Shaping a minibinder for a Glycomyces Knr4/Smi1-like protein

The target, a Knr4/Smi1-like domain-containing protein from Glycomyces: MSTNESWPALLGVAIGTNARLLELEPEIHWSTLPRVKNSEESLRAYESEFLETLPPGYREFLLFADGWEAFYFGMGIFGIPELRGGGNWNPAQELLRTYDDEEVLESIGIDIGDVMPIAAGQRLNLVVVYRTGTKDAGTVVWINSGEEFGRFSDFKACFEFMVTLKQRHLAQVDPDLQN

The starting binder, 94 residues long: MSKEIKEKFKELMDEIVESDNTHEENIDKVADFAKENIPDAEVVFKGGILFVYFGDIVLFIPLFRLSKKQLKMYKDWFIELFNSFIDDVEKELQ

A model of the two together, with the target as the first chain:
């Protein structure tokens, strides 16, 4: 799989993979669809209201999908509704603060004020992106159970990794793909 | 253009989910619809995804290997995605 795929291509692969996983593992409640994308005007309105430009790679994603609830084992990717305080936003903020209080963020070189959550859910997963205006703006860090699970140059790289993990899981459970 | 085309696409999707069409027939129907109703659109089917380009504006519809049950579940999402695309196309034409 190419690491330079377009957002529509990556999203389409993820949709097809989750659709097959839902068929095979309905008890896990794979969400097969993201929310429909934002317009550029919608994102500018958000940024003006909140006085902050969204981080560049994550912002690009929002032009193709406005988040994706229950994307991966109960972890959802945030869209504007979560950024406005819906869904897993508050649990993500509490988990981020807990990681800061327990010096998890310090141990992996993250200042809490430099990042914002963009994915969270069950199993102590937290994905953060460095805010616009910081040294590492657009860098994404996936934290699980108090440890850095991955660090990515931008959200597209992170998303590609999530799709890879999702496809590896599919290969383990889909009889048509087993040798 | 926008309201009439949106209604026609909804009618197409309603027809598709109730049909006995093969997967390939459904791909062809959506691709033909885009070619006939969106001026100057480039339509490409690649990797199970139908792409419709109007300049830099892109619609993608994942049509590969969906069961009839999944098509029924996804119908409203495809319609919403198409409507968002048409809104963007209409703004560009202003």
């Amino acid at each position: 799989m190419s690491t330079n795929e377009s957002w529509p291509a990556l999203l389409g692969v993820a949709i097809g993979t989750n659709a097959r996983l839902l068929e095979l593992e309905p008890e896990i409640h794979w969400s097969t669809l993201p929310r429909v994308k934002n317009s550029e005007e919608s994102l500018r309105a958000y940024e003006s209201e909140f006085l902050e430009t969204l981080p560049p790679g994550y912002r690009e994603f929002l032009l193709f999908a406005d988040g994706w609830e229950a994307f991966y084992f109960g972890m959802g990717i945030f869209g504007i509704p979560e950024l406005r305080g819906g869904g897993n936003w508050n649990p993500a903020q509490e988990l981020l603060r807990t990681y800061d209080d327990e010096e998890v963020l310090e141990s992996i070189g993250i200042d809490i004020g430099d990042v914002m959550p963009i994915a969270a859910g069950q199993r102590l997963n937290l994905v953060v992106v460095y805010r616009t205006g910081t040294k590492d703006a657009g860098t994404v860090v996936w934290i699980n159970s108090g440890e850095e699970f991955g660090r990515f140059s931008d959200f597209k790289a992170c998303f590609e990794f999530m799709v890879t993990l999702k496809q590896r899981h599919l290969a383990q459970v889909d009889p048509d793909l087993q040798n | 253009m926008s309201k009439e085309i949106k209604e026609k696409f909804k009618e197409l999707m309603d027809e598709i989910v109730e049909s006995d069409n093969t997967h390939e027939e459904n791909i062809d129907k959506v691709a033909d619809f885009a070619k006939e109703n969106i001026p100057d659109a480039e339509v490409v089917f690649k990797g199970g995804i139908l792409f419709v380009y109007f300049g830099d504006i892109v619609l993608f519809i994942p049509l590969f290997r969906l069961s009839k049950k999944q098509l029924k579940m996804y119908k409203d999402w495809f319609i919403e995605l198409f409507n968002s695309f048409i809104d963007d196309v209409e703004k560009e034409l202003q």

The site on the target combines a helix running from Pro8 past Ala19 with a loop that includes Leu33 through Lys37. The binder meets the helix mainly with its strands and a loop, and lays its third helix along the target's loop. Every structure and binding change here is computed by a model, with nothing measured.

We begin with Y74L+W77I, in the binder's third helix. Tyr74 touches the target's Leu33, while Trp77 rests against Ile15, Leu33 and Pro34 and hydrogen-bonds to the Pro34 backbone. Does the pair help or hurt?

Result: It hurts predicted binding badly, and the model cannot place the binder reliably. Isoleucine lacks tryptophan's broad ring and hydrogen-bond donor, a plausible cause, though the mutations are not tested separately.

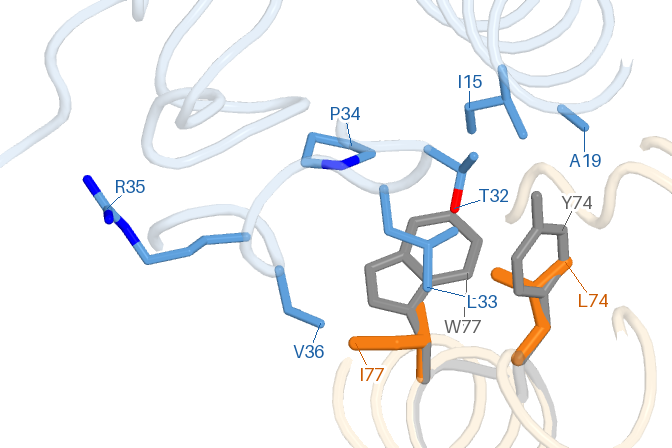
Y74L+W77I laid onto the earlier design's pose near the target's Ile15, Leu33 and Pro34, with old side chains gray, new ones orange and target residues blue. Dashes in these pictures mark polar contacts in a single prediction; the text counts only contacts that most of the models share.

The binder's Phe51, on its second strand, covers the target's Pro8 and Ala9. We need a binder at least as good as the best design so far. Does F51H clear that bar?

Result: No, it is predicted to fall far short, with no dependable docking. Histidine is probably too polar for this hydrophobic patch.

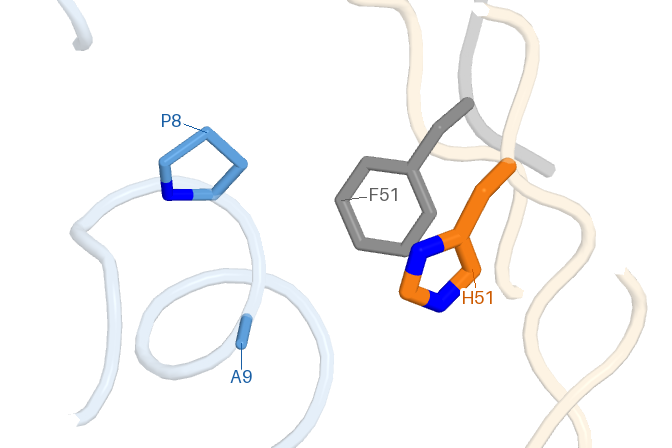
F51H beside the target's Pro8 and Ala9.

Glu80, in the binder's third helix, leans on the target's Val36. If the E80Y variant were made, would it lose grip?

Result: Yes, its modelled grip loosens sharply, and its position becomes uncertain. A ring beside valine sounds reasonable, and the contacts do not explain the loss.

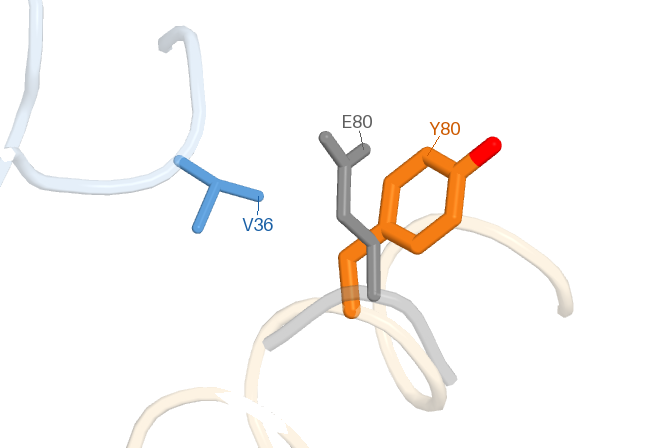
E80Y next to the target's Val36.

Its neighbor Leu81 also touches the target's Val36. Is L81F a neutral change?

Result: No, it is predicted to be beneficial, and it carries forward. Phe81 reaches both Val36 and Lys37, and the binder's Trp77 now meets Val36 too. The larger ring likely fills space against the loop.

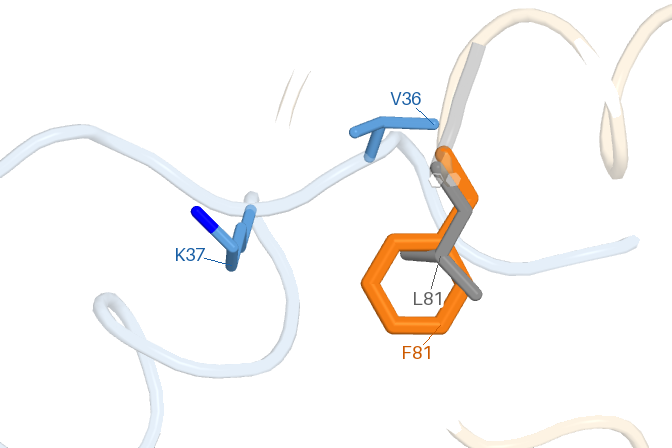
L81F with the target's Val36 and Lys37.

The binder's Ile49, on the second strand, sits against the target's Ala9 and Gly12, while Tyr74 now touches Ala19 and Leu33. Does I49W+Y74E help or hurt?

Result: It hurts greatly in the model, which finds no convincing complex. Tryptophan may crowd the target helix, or glutamate may suit its nonpolar neighbors poorly.

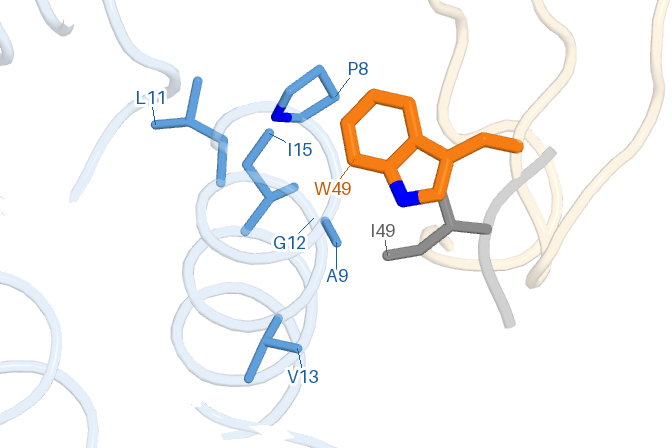
I49W near the target's Ala9 and Gly12.

Met73, in the binder's third helix, only grazes the target's Leu22. Does M73A at least match the best design so far?

Result: Yes, it is predicted to surpass it, and joins L81F. Ala73 has no lasting contact with the target. Alanine may favor the helix over a flexible side chain that contributed little, but the contacts offer no explanation.

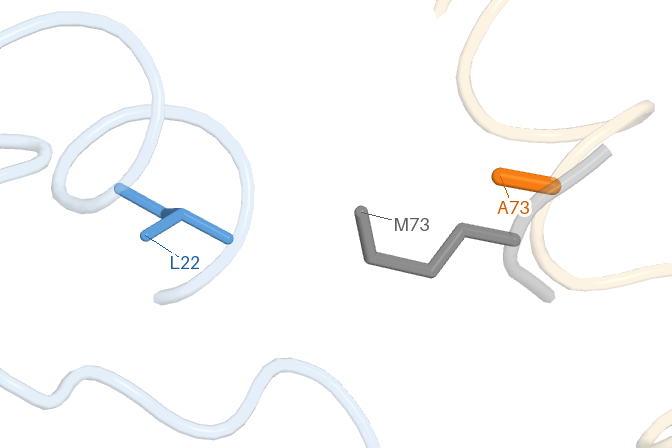
M73A and the target's Leu22.

The binder's loop residue Arg65 lies against the target's Val13, and Phe81 against Val36. Would R65E+F81M lose grip?

Result: Yes, the predicted grip loosens. Met81 keeps Val36, but Glu65 leaves the target. The binder's Phe64 gains Ile15 and Gly16, while Pro62 loses Gly12, Trp77 loses Val36, and Gln70 loses its hydrogen bond to the Ala19 backbone. The binder seems to shift, and either mutation could be responsible.

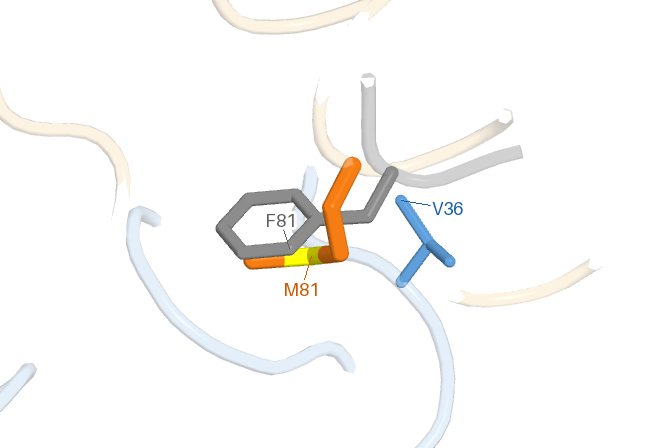
F81M beside the target's Val36.

F51Q+F81W changes the binder's ring over the target's Pro8 and Ala9 along with its ring on Val36. Is that neutral?

Result: No, it is computed to be highly detrimental, leaving the docking unresolved. Polar glutamine could explain this, as histidine's result suggests, so we learn little about Trp81.

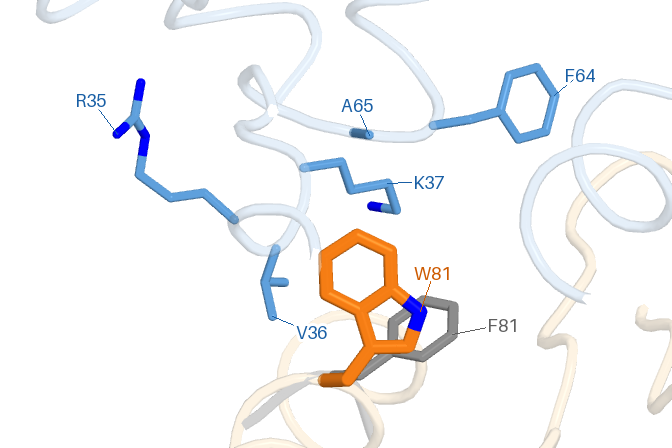
F81W laid onto the earlier design's pose, near the target's Arg35, Val36 and Lys37.

F51W keeps an aromatic ring where the binder's Phe51 meets the target's Pro8 and Ala9. Does it help or hurt?

Result: It hurts predicted binding severely, again without a trustworthy placement. Aromatic character is apparently insufficient, and the double ring may be too bulky.

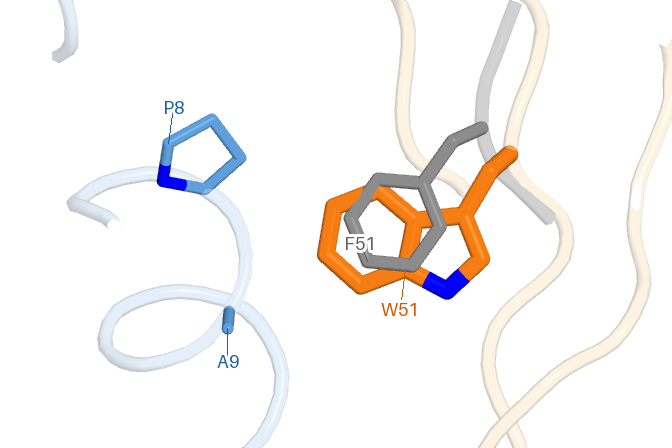
F51W with the target's Pro8 and Ala9.

Ser84, in the binder's third helix, hydrogen-bonds to the target's Lys37. Is S84E at least as good as the best design so far?

Result: No, it falls short in the prediction. Glu84 rests against Val36 and forms no salt bridge to Lys37, while the binder's Phe60 gains Gly12. Serine's short reach probably suits the lysine's position better.

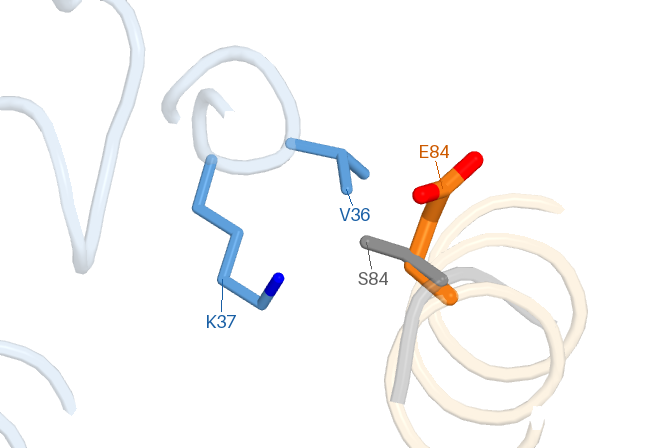
S84E near the target's Val36 and Lys37.

E80L puts leucine where the binder's Glu80 touches the target's Val36. Would this variant lose grip?

Result: Yes, a great deal, according to the model. Leu80 still touches Val36 and the binder's Phe81 gains Arg35, but Arg65 loses Val13 and Trp77 loses Val36. Since tyrosine also fares poorly, glutamate's charge or flexibility may matter here.

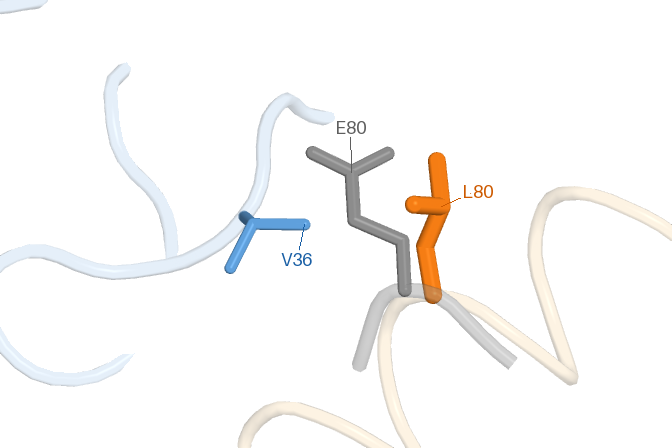
E80L beside the target's Val36.

The binder's Phe81 presses on the target's Val36, while Lys91, farther along the third helix, only brushes Glu41 at this stage. Is F81D+K91E neutral?

Result: No, it is predicted to be very detrimental. Asp81 hardly reaches Val36, Glu91 has no persistent contact, and the binder's Pro62 loses Gly12. Lost hydrophobic cover and repulsion from Glu41 could both contribute.

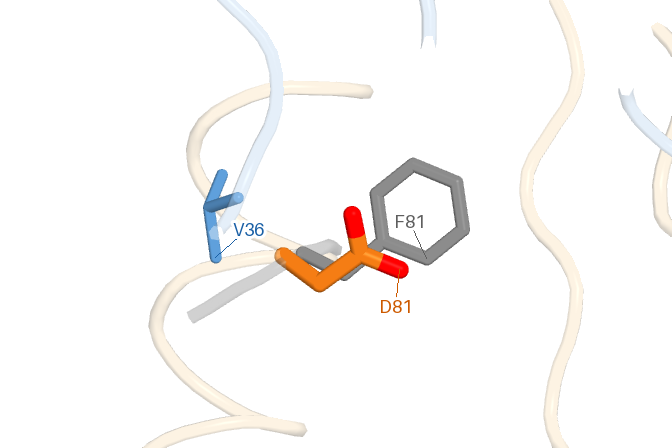
F81D and the target's Val36.

F51L offers the target's Pro8 and Ala9 a smaller hydrophobic side chain in place of the binder's Phe51. Does it help or hurt?

Result: It hurts heavily in the prediction. Leu51 holds Pro8 but loses Ala9. Taken with the other substitutions, this suggests the patch needs phenylalanine's size and flat shape as well as its nonpolar surface.

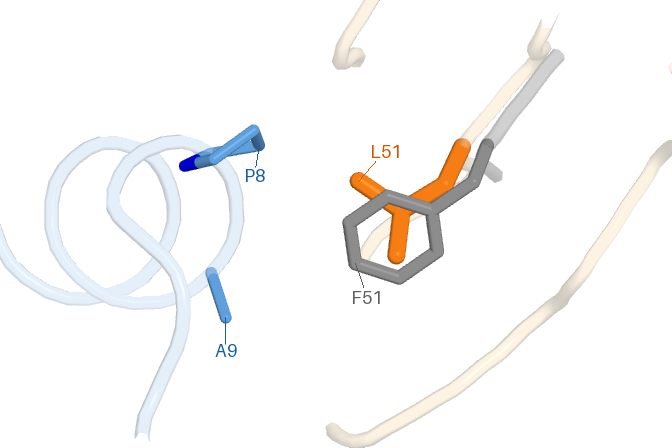
F51L next to the target's Pro8 and Ala9.

Leu66, in a binder loop, lightly skims the target's Ile15, Gly16 and Ala19. Does L66M hold its own against the best design so far?

Result: No, its predicted binding falls well short. Met66 makes no stable contact, and the binder's Phe64 gains Ala19 while Arg65 loses Val13. Branched leucine may help hold this loop in shape.

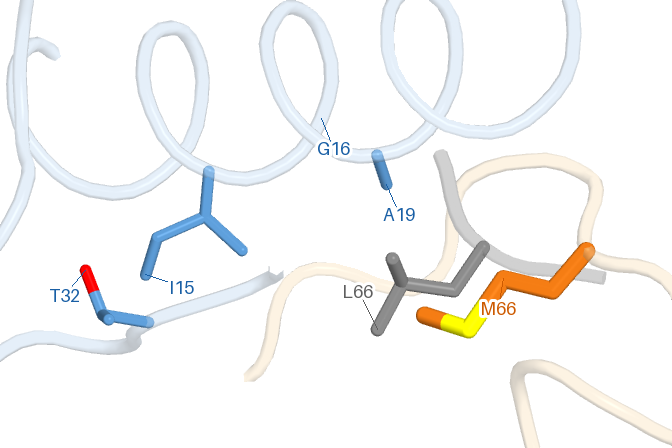
L66M near the target's Ile15, Gly16 and Ala19.

Ile27, in the binder's second helix, has no regular contact with the target, while Val58, on the third strand, touches the target's Pro8 and Phe64. Would I27V+V58A lose grip?

Result: No, the modelled grip tightens, and both mutations carry forward. Val27 stays off the interface, and Ala58 only brushes Pro8, Lys37 and Phe64. Smaller side chains may let the binder settle better, but the contacts do not show why, and neither mutation can take the credit alone.

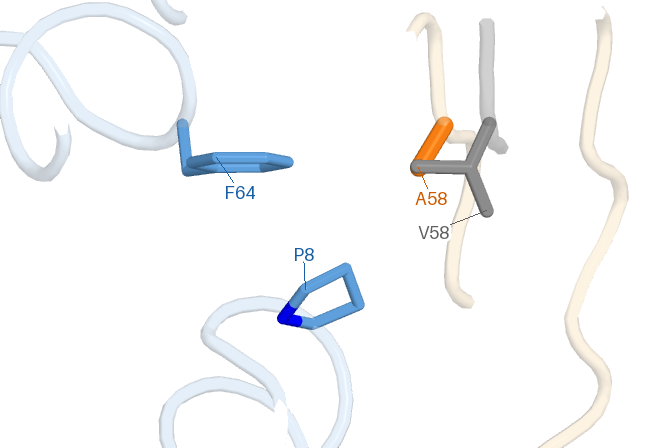
V58A with the target's Pro8 and Phe64.

The binder's loop residue Pro62 nestles against the target's Gly12 and Ile15. Is P62A neutral?

Result: No, the model finds it strongly detrimental and cannot settle on a binding position. Proline likely provides both a snug contact and a stiff loop.

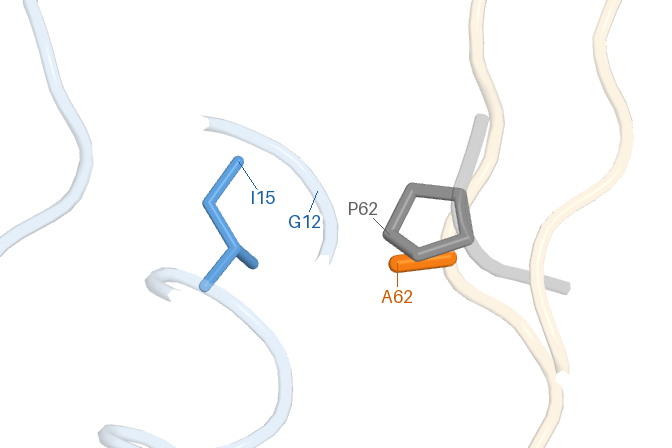
P62A beside the target's Gly12 and Ile15.

The best design overall carries I27V+V58A+M73A+L81F. It is predicted to bind far better than the starting binder, with a confidently modelled interface.

Its sequence: MSKEIKEKFKELMDEIVESDNTHEENVDKVADFAKENIPDAEVVFKGGILFVYFGDIALFIPLFRLSKKQLKAYKDWFIEFFNSFIDDVEKELQ

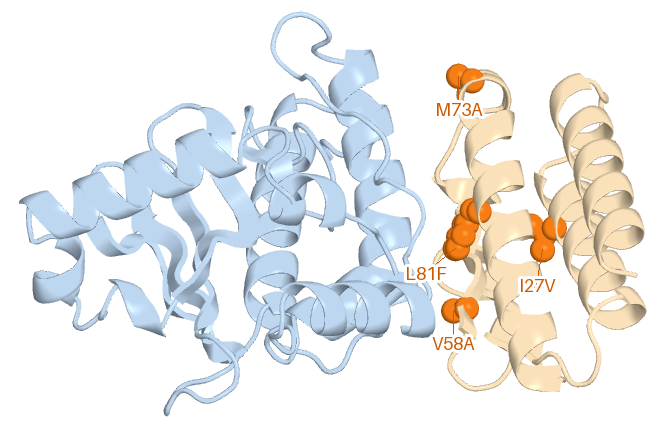
The whole final complex, with the target pale blue, the binder pale orange and side chains that differ from the start shown as orange spheres.

So what does this target want? Along its helix, the predictions favor a closely fitted nonpolar surface: the binder's Phe51 over Pro8 and Ala9, Pro62 against Gly12 and Ile15, and Leu66 by Ile15. Ile49 and Phe60 complete that surface, though neither is changed on its own.

Along the target's loop, they favor the binder's Phe81 over leucine, with glutamate at 80 and a short hydrogen-bonding serine at 84. Tyr74 and Trp77 supply further aromatic cover, although they are only changed in pairs of mutations. In the final model, the binder's Gln70 hydrogen-bonds to the Ala19 backbone, and Asp88 and Lys91 form salt bridges with the target's Lys37 and Glu41.

The predictions also favor alanine at binder position 73, and the smaller Val27 and Ala58 together. They argue against polar, larger or smaller replacements for Phe51, against altering Pro62 or Leu66 even modestly, and against assuming that a greasier residue at 80 or an added charge at 84 will help just because a suitable partner lies nearby.